Side-chain swaps in a minibinder modelled against a CarD family regulator

Target, a CarD family transcriptional regulator from Candidatus Paracaedibacteraceae (possibly one domain of it): MDIKNFKVGQYVIYPTHGLGQVVTYESQEVAGIKVDLVVISFEKDKMLMRIPLAKAKAAGLRSLSSSNEMGKAFDILSSRVAVRKGNWSRRAVEYEGKINSGDPLSLAEVIRELYKPNVKADQSFSERQIYKAAIDRFSRELAAIESIDQEDAVTRVEELLKAA

Starting design, an 80-residue helical minibinder: SIAERILKRIEEMPEELFLKVIEIANKEDPTEEDLDEIIKDYEDYEEVIALLLVNVVNTSHKKMKEKAEEYIRKYLEKQQ

Here is the predicted structure of the unmutated complex.
């Protein structure tokens, strides 16, 4: 099994951190133990992550979503959804889990559910922060897929949300 | 082999732990105490944490790397 199927310069998704870019591959040996690493840069966090290849695979490192998968995410963003169920603390944990999955369908669900077009005083600070994290994560991948600025990707998402 | 077992454990380690190791590796001034504290909190992963840090921390942090290598050496000696 060849786990070096991501090319240098390729955009990738590391589920807990979102959009990254492959910088290089490294190999090191310590105490007779050889470790092969992929180096990924994350522009949002301005950091490099050196990851053993087997760990990257186990963590779910993946290429960008397909047009079909993104189409399903857009359907979710355009759909109607029932809102405000249950305890916020438990819902927040669920939303954060969806964000950390890195799955665009899960991200679209969080964005759809937390979007508030006509409510000004009801959205708490923590709710706004979760929404911002979800839309930032989703829009970075969308921008990379379509080769557009992130601002334009955010605008497109918000247009879908308003039309629902 | 022992090396294969350690590499398999790296693959299987909790994501939360892996990310804490990466956080230490990206500090401007990581210390031996950072290493000792994370190993104390995750005793079952001592050799895994040490091997990762040796490989991912900047080479300029000699004291931390030497401490991590010592953890690995002691672990290997116990396996004999």
């Amino acid at each position: 099994m060849d786990i070096k199927n991501f090319k240098v310069g390729q955009y990738v998704i590391y589920p807990t951190h979102g959009l990254g870019q492959v910088v290089t591959y490294e190999s090191q040996e310590v105490a007779g133990i050889k470790v092969d690493l992929v180096v990924i840069s994350f522009e949002k966090d301005k950091m490099l992550m050196r990851i053993p290849l087997a760990k990257a695979k186990a963590a779910g490192l993946r290429s960008l979503s397909s047009s079909n998968e993104m189409g399903k995410a857009f359907d979710i963003l355009s759909s109607r959804v029932a809102v405000r169920k249950g305890n916020w603390s438990r819902r927040a944990v669920e939303y954060e889990g969806k964000i950390n999955s890195g799955d665009p369908l899960s991200l679209a669900e969080v964005i759809r559910e937390l979007y508030k077009p006509n409510v000004k005083a009801d959205q708490s600070f923590s709710e706004r922060q979760i929404y911002k994290a979800a839309i930032d994560r989703f829009s970075r991948e969308l921008a990379a897929i379509e080769s557009i600025d992130q601002e334009d990707a955010v605008t497109r998402v918000e247009e879908l949300l308003k039309a629902a | 082999s022992i090396a294969e077992r350690i590499l398999k454990r790296i693959e299987e380690m909790p994501e939360e732990l892996f990310l804490k190791v990466i956080e230490i590796a990206n500090k401007e001034d990581p210390t031996e105490e950072d290493l000792d504290e994370i190993i104390k909190d995750y005793e079952d992963y001592e050799e895994v944490i040490a091997l990762l840090l040796v490989n991912v921390v900047n080479t300029s942090h000699k004291k931390m790397k030497e401490k991590a290598e010592e953890y690995i050496r002691k672990y290997l000696e116990k396996q004999q």

The site lay largely on target strands, which presented V30, I33 and V35 in one hydrophobic patch and M47 through P52 in another stretch, beside helical A54 and K55. Binder helix 4 reached both regions, while helix 2 ran along the second and on to target Y14 and H17. Nothing was measured: all structures and effects on binding were model predictions. Each step was compared with the working design, the best one so far.

Step 1. The change was F18Q + L51F, and the predicted verdict was strongly destabilizing for binding. Binder F18 had rested against target I51, P52 and K55, and binder L51 against target V30, I33 and V35. The variant could not be placed reliably, so its contacts were unknown. A polar amide at 18 or an oversized ring at 51 could have been responsible.

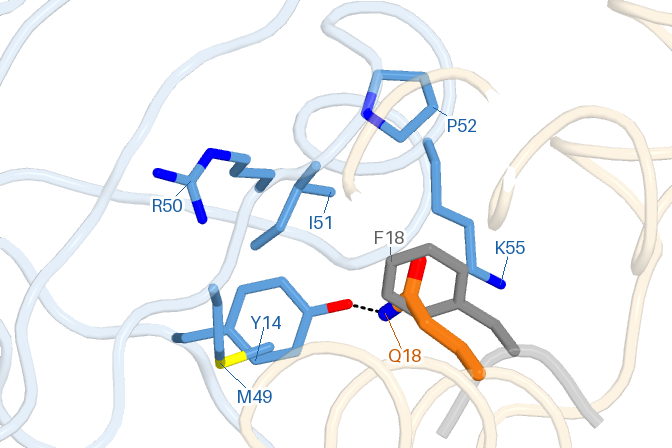
F18Q near target I51, P52 and K55, with the old side chain gray, the new one orange and target residues blue. In every panel, a dashed line is a polar contact in that particular model; a bond that most other predictions lack is treated as absent in the text.

Step 2. F18V + N55Q probably left the binder holding the target less tightly, by the model's estimate. The smaller valine no longer reached target P52. The longer glutamine shifted from target Q28 toward V30, giving up the backbone hydrogen bond to Q28. The salt bridge between binder E15 and target K55 also disappeared, and neither swap could be blamed alone.

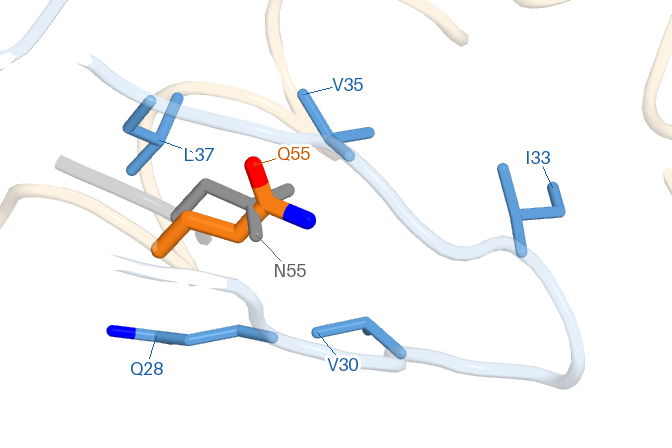
N55Q among target Q28, V30 and V35.

Step 3. The E11V + F18I variant was predicted to associate about as readily as the working design, which was retained. In helix 1, valine kept the contact with target A54 and added a backbone hydrogen bond to target K55. Isoleucine, like valine before it at 18, missed target P52, and the binder's E15 salt bridge was again absent. Gains and losses may have cancelled.

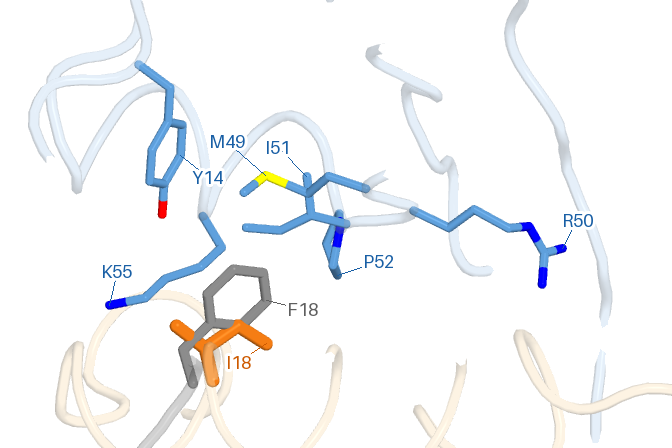
F18I beside target I51, P52 and K55.

Step 4. What L19S + E69K produced, in the prediction, was essentially unaltered binding. Serine only grazed target H17, which leucine had leaned against, suggesting that this contact mattered little. Position 69 in helix 5 remained at the fringe of target V30 with either charge.

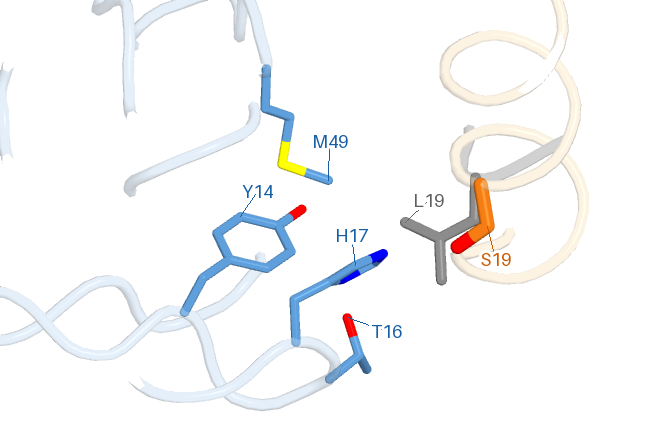
L19S near target Y14, T16 and H17.

Step 5. The L7Q + E15Y + F18L variant, modelled with the target, seemed a far weaker binder and had no dependable placement. The swaps made the contact with target I33 polar, removed the carboxylate that had engaged target Y14 and K55, and replaced the ring lying on target P52. Their separate effects could not be resolved.

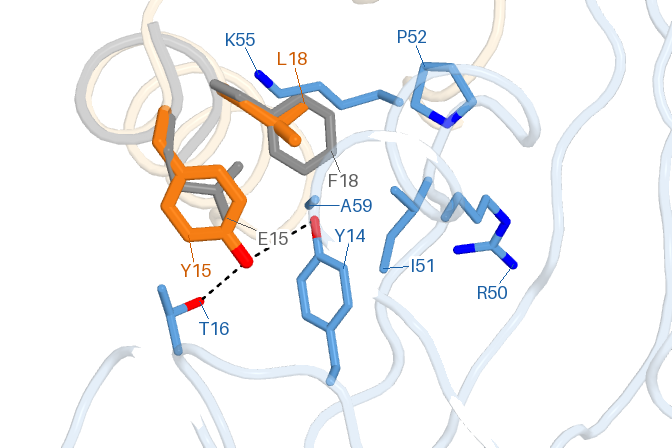
E15Y + F18L with target Y14, I51, P52 and K55.

Step 6. For I10V + E11R, the computed verdict was roughly neutral for binding. Valine still met target P52, and arginine met target A54 as glutamate had. Tolerance of the reversed charge suggested that position 11 did not depend on electrostatic pairing.

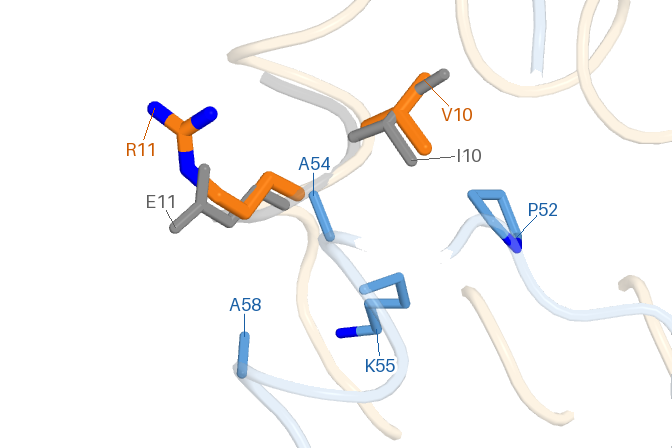
I10V + E11R facing target P52, A54 and K55.

Step 7. L7M was expected to leave the binder attached about as tightly as before. Leucine had sat against target I33, whereas the flexible methionine brushed I33, K34, V35 and A54 without settling on any. Binder A3 also lost its contact with target I33, at no evident net cost.

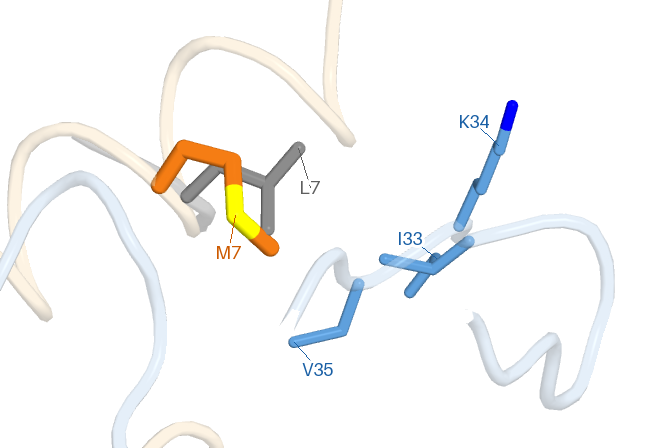
L7M alongside target I33, K34 and V35.

Step 8. With L19T + N55Q + V56W, the binder was predicted to associate less readily than the working design. Threonine preserved the contact with target H17, but glutamine again lacked the hydrogen bond to target Q28. Tryptophan extended from target R50 onto P52, while binder L52 lost its hold on that proline, possibly crowded out by the indole.

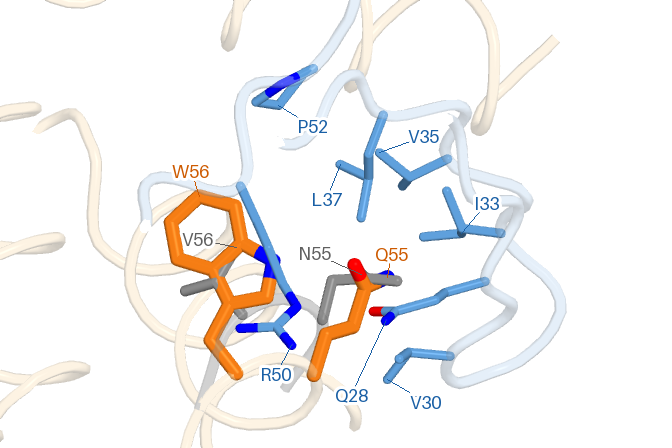
N55Q + V56W with target Q28, V30, R50 and P52.

Step 9. What E11A + I72F produced was tighter predicted binding, and both swaps entered the working design. Alanine sufficed to touch target A54. In helix 5, isoleucine had scarcely reached target V30 and A31, whereas phenylalanine lay against both and against I33, which binder L7 and L51 relinquished. Better coverage of this hydrophobic patch was a plausible cause, although neither swap was tested alone.

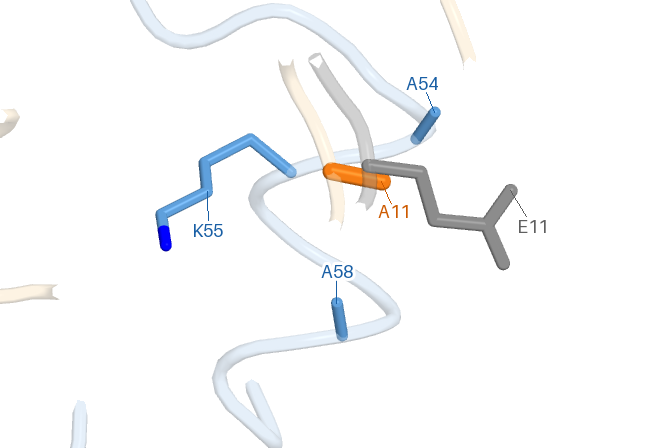
E11A opposite target A54, K55 and A58.

Step 10. The I22A variant seemed a stronger binder in the modelled complex and was carried forward. Alanine kept the contact with target M49, while binder F18 newly reached M49 and binder E23 reached target M47. Removing the branched side chain may have let helix 2 settle closer to these methionines.

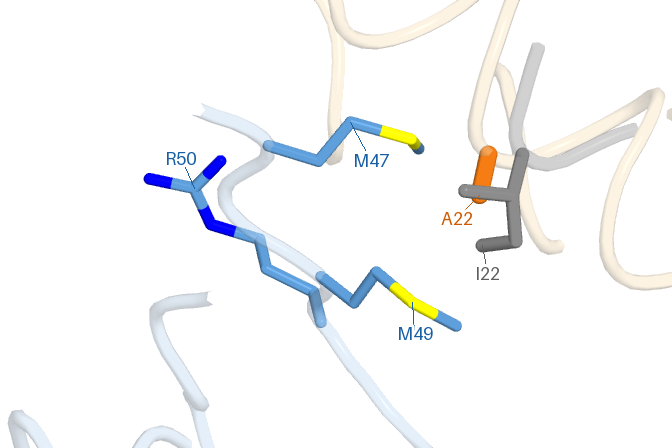
I22A beside target M47, M49 and R50.

Step 11. The change L51P + F72Y was predicted to be strongly destabilizing for binding. Proline all but lost leucine's contact with target V30, and tyrosine retained only A31 of the target residues that phenylalanine had covered. Proline may also have distorted helix 4, since it lacks the backbone NH needed for helical hydrogen bonding.

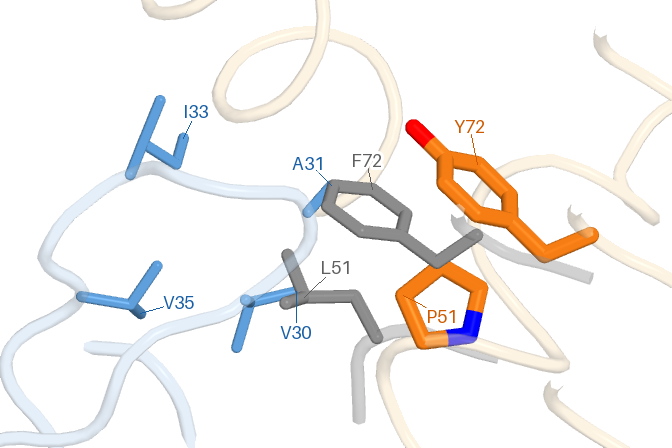
L51P + F72Y at target V30, A31, I33 and V35.

Step 12. A3V + E15R + L76T probably left the binder less tightly bound, according to the model. Binder E15 had hydrogen-bonded to target Y14 and T16 and paired with target K55. Arginine lost these polar interactions, lying against target T16 and N100 instead, and brought a like charge toward the lysine. That was the likeliest cause, because binder positions 3 and 76 had made only glancing contact with target I33 and A31, respectively.

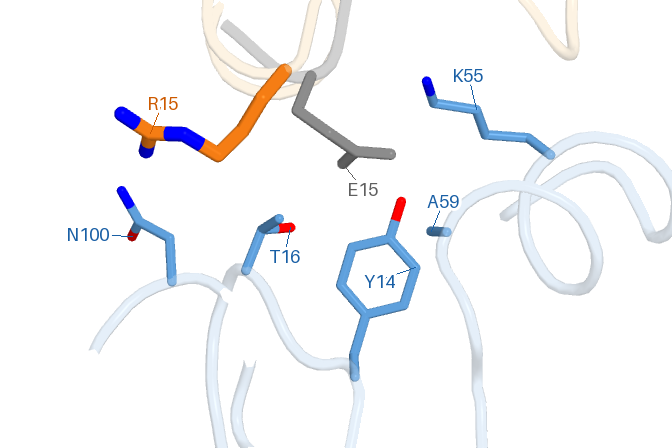
E15R among target Y14, T16, K55 and N100.

Step 13. The K78A variant was computed to associate about as readily as the working design and was not adopted. Neither side chain at this helix 5 position made lasting contact with the target.

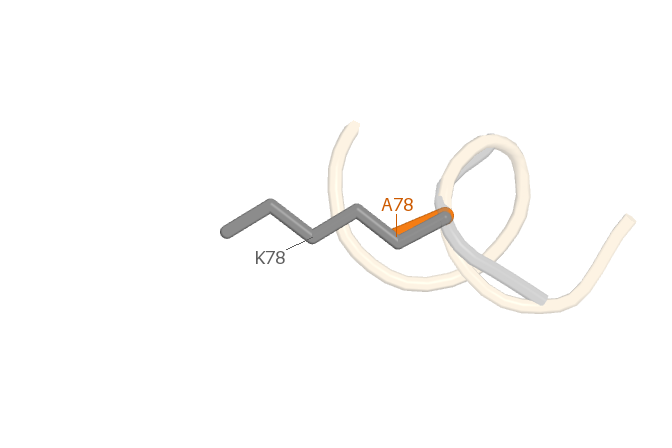
K78A, with no target residue near enough to be drawn.

Step 14. What A11S + M13Q + F18G produced was far weaker predicted binding. Serine still touched target A54, and glutamine kept the loop's backbone hydrogen bond to target K55. Glycine, however, abandoned the ring's contacts with target I51, P52 and K55 and only skimmed M49. The vacated space and glycine's low helix propensity were the most plausible causes.

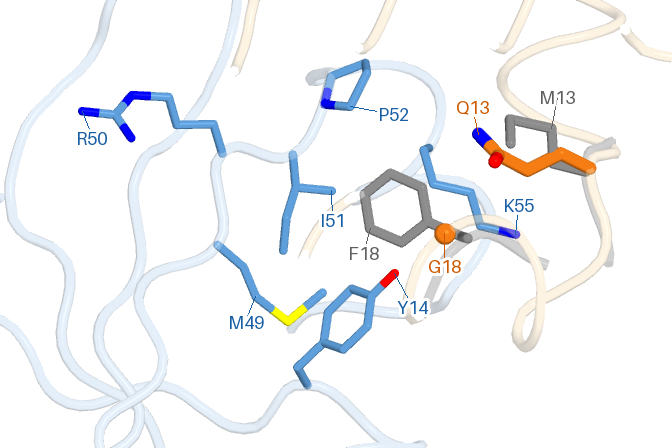
M13Q + F18G near target M49, I51, P52 and K55.

Step 15. The R9K variant, modelled in complex, seemed no different as a binder and was set aside. The swap conserved a positive charge at a helix 1 position that did not engage the target.

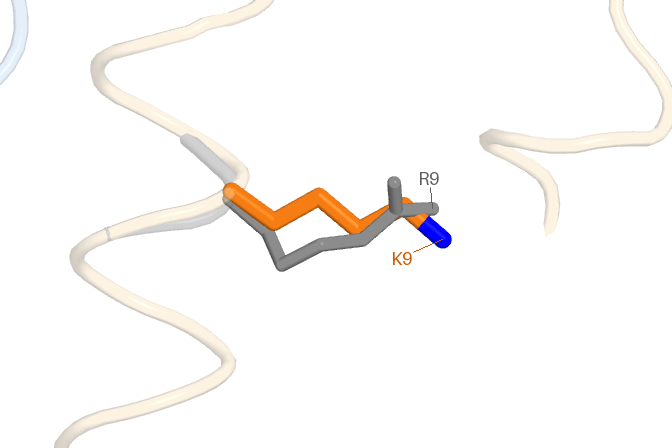
R9K, with no target residue within drawing range.

Step 16. For L7M + D36E + N55A, the predicted verdict was stabilizing for binding, and all three were kept. Methionine made only light contacts around target I33, and position 36 in helix 3 stayed clear of the target. Alanine met target Q28 as asparagine had; the earlier hydrogen bond there was already gone. Binder L51 gained target V35, V56 gained target L37, and A11 formed a backbone hydrogen bond to target K55. A small, helix-favoring residue at 55 may have seated helix 4 better, but its contribution was not isolated.

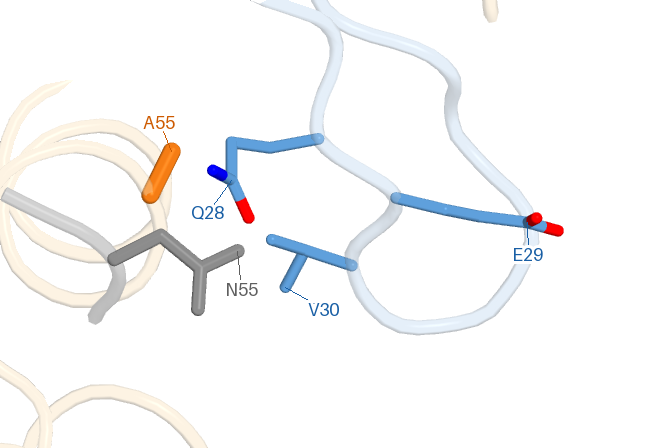
N55A next to target Q28, E29 and V30.

Step 17. A11D + L52S + F72Y was expected to leave the binder less tightly bound. Aspartate stayed against target A54 and hydrogen-bonded to the backbone of target K55. Tyrosine this time kept the ring's contacts and added a hydrogen bond to the backbone of target V30. Serine lost leucine's contact with target P52, and binder L51 slipped off target V30, so reduced hydrophobic packing by helix 4 may have outweighed the polar gains.

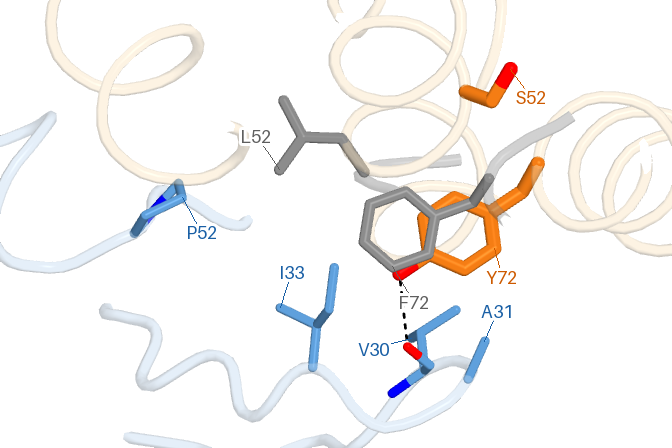
L52S + F72Y with target V30, A31, I33 and P52.

The best design overall came from step 16 and carried L7M + E11A + I22A + D36E + N55A + I72F. It was predicted to bind far better than the start, with a confidently modelled interface.

Final design: SIAERIMKRIAEMPEELFLKVAEIANKEDPTEEDLEEIIKDYEDYEEVIALLLVAVVNTSHKKMKEKAEEYFRKYLEKQQ

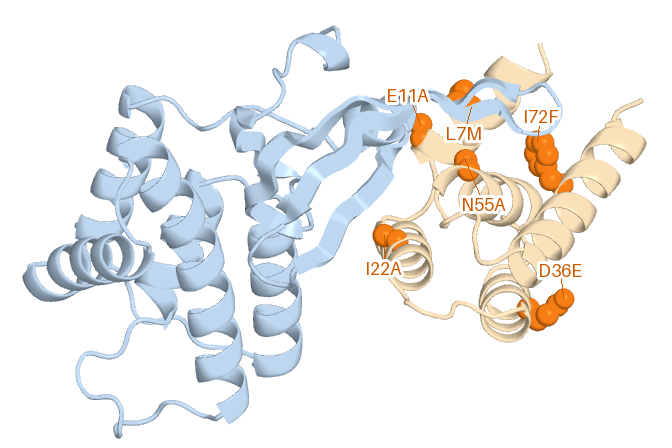
The final complex, with the target pale blue, the binder pale orange and side chains that differ from the start as orange spheres.

The predictions favored hydrophobic coverage of two target surfaces. Around target M49, I51 and P52, the binder used F18, I10 and L52, with V56 against target L37 and R50. A large hydrophobic side chain suited position 18, although isoleucine was tolerated alongside E11V. Over target V30, A31, I33 and V35, the binder used L51, V54, I6 and the ring of F72. Polar anchoring came from binder E15, with target Y14, T16 and K55, and from binder N26, with the backbone of target L48.

Small side chains were favored at binder position 22, the only gain traced to a single swap, and, less certainly, at 55. Positions 9, 11, 19, 69 and 78 appeared permissive. The predictions argued against glycine or glutamine at 18, losing the acid at 15, phenylalanine or proline at 51, serine at 52, glutamine at 55 and tryptophan at 56, and offered no support for tyrosine at 72. Each of these cautions rested on variants with several swaps.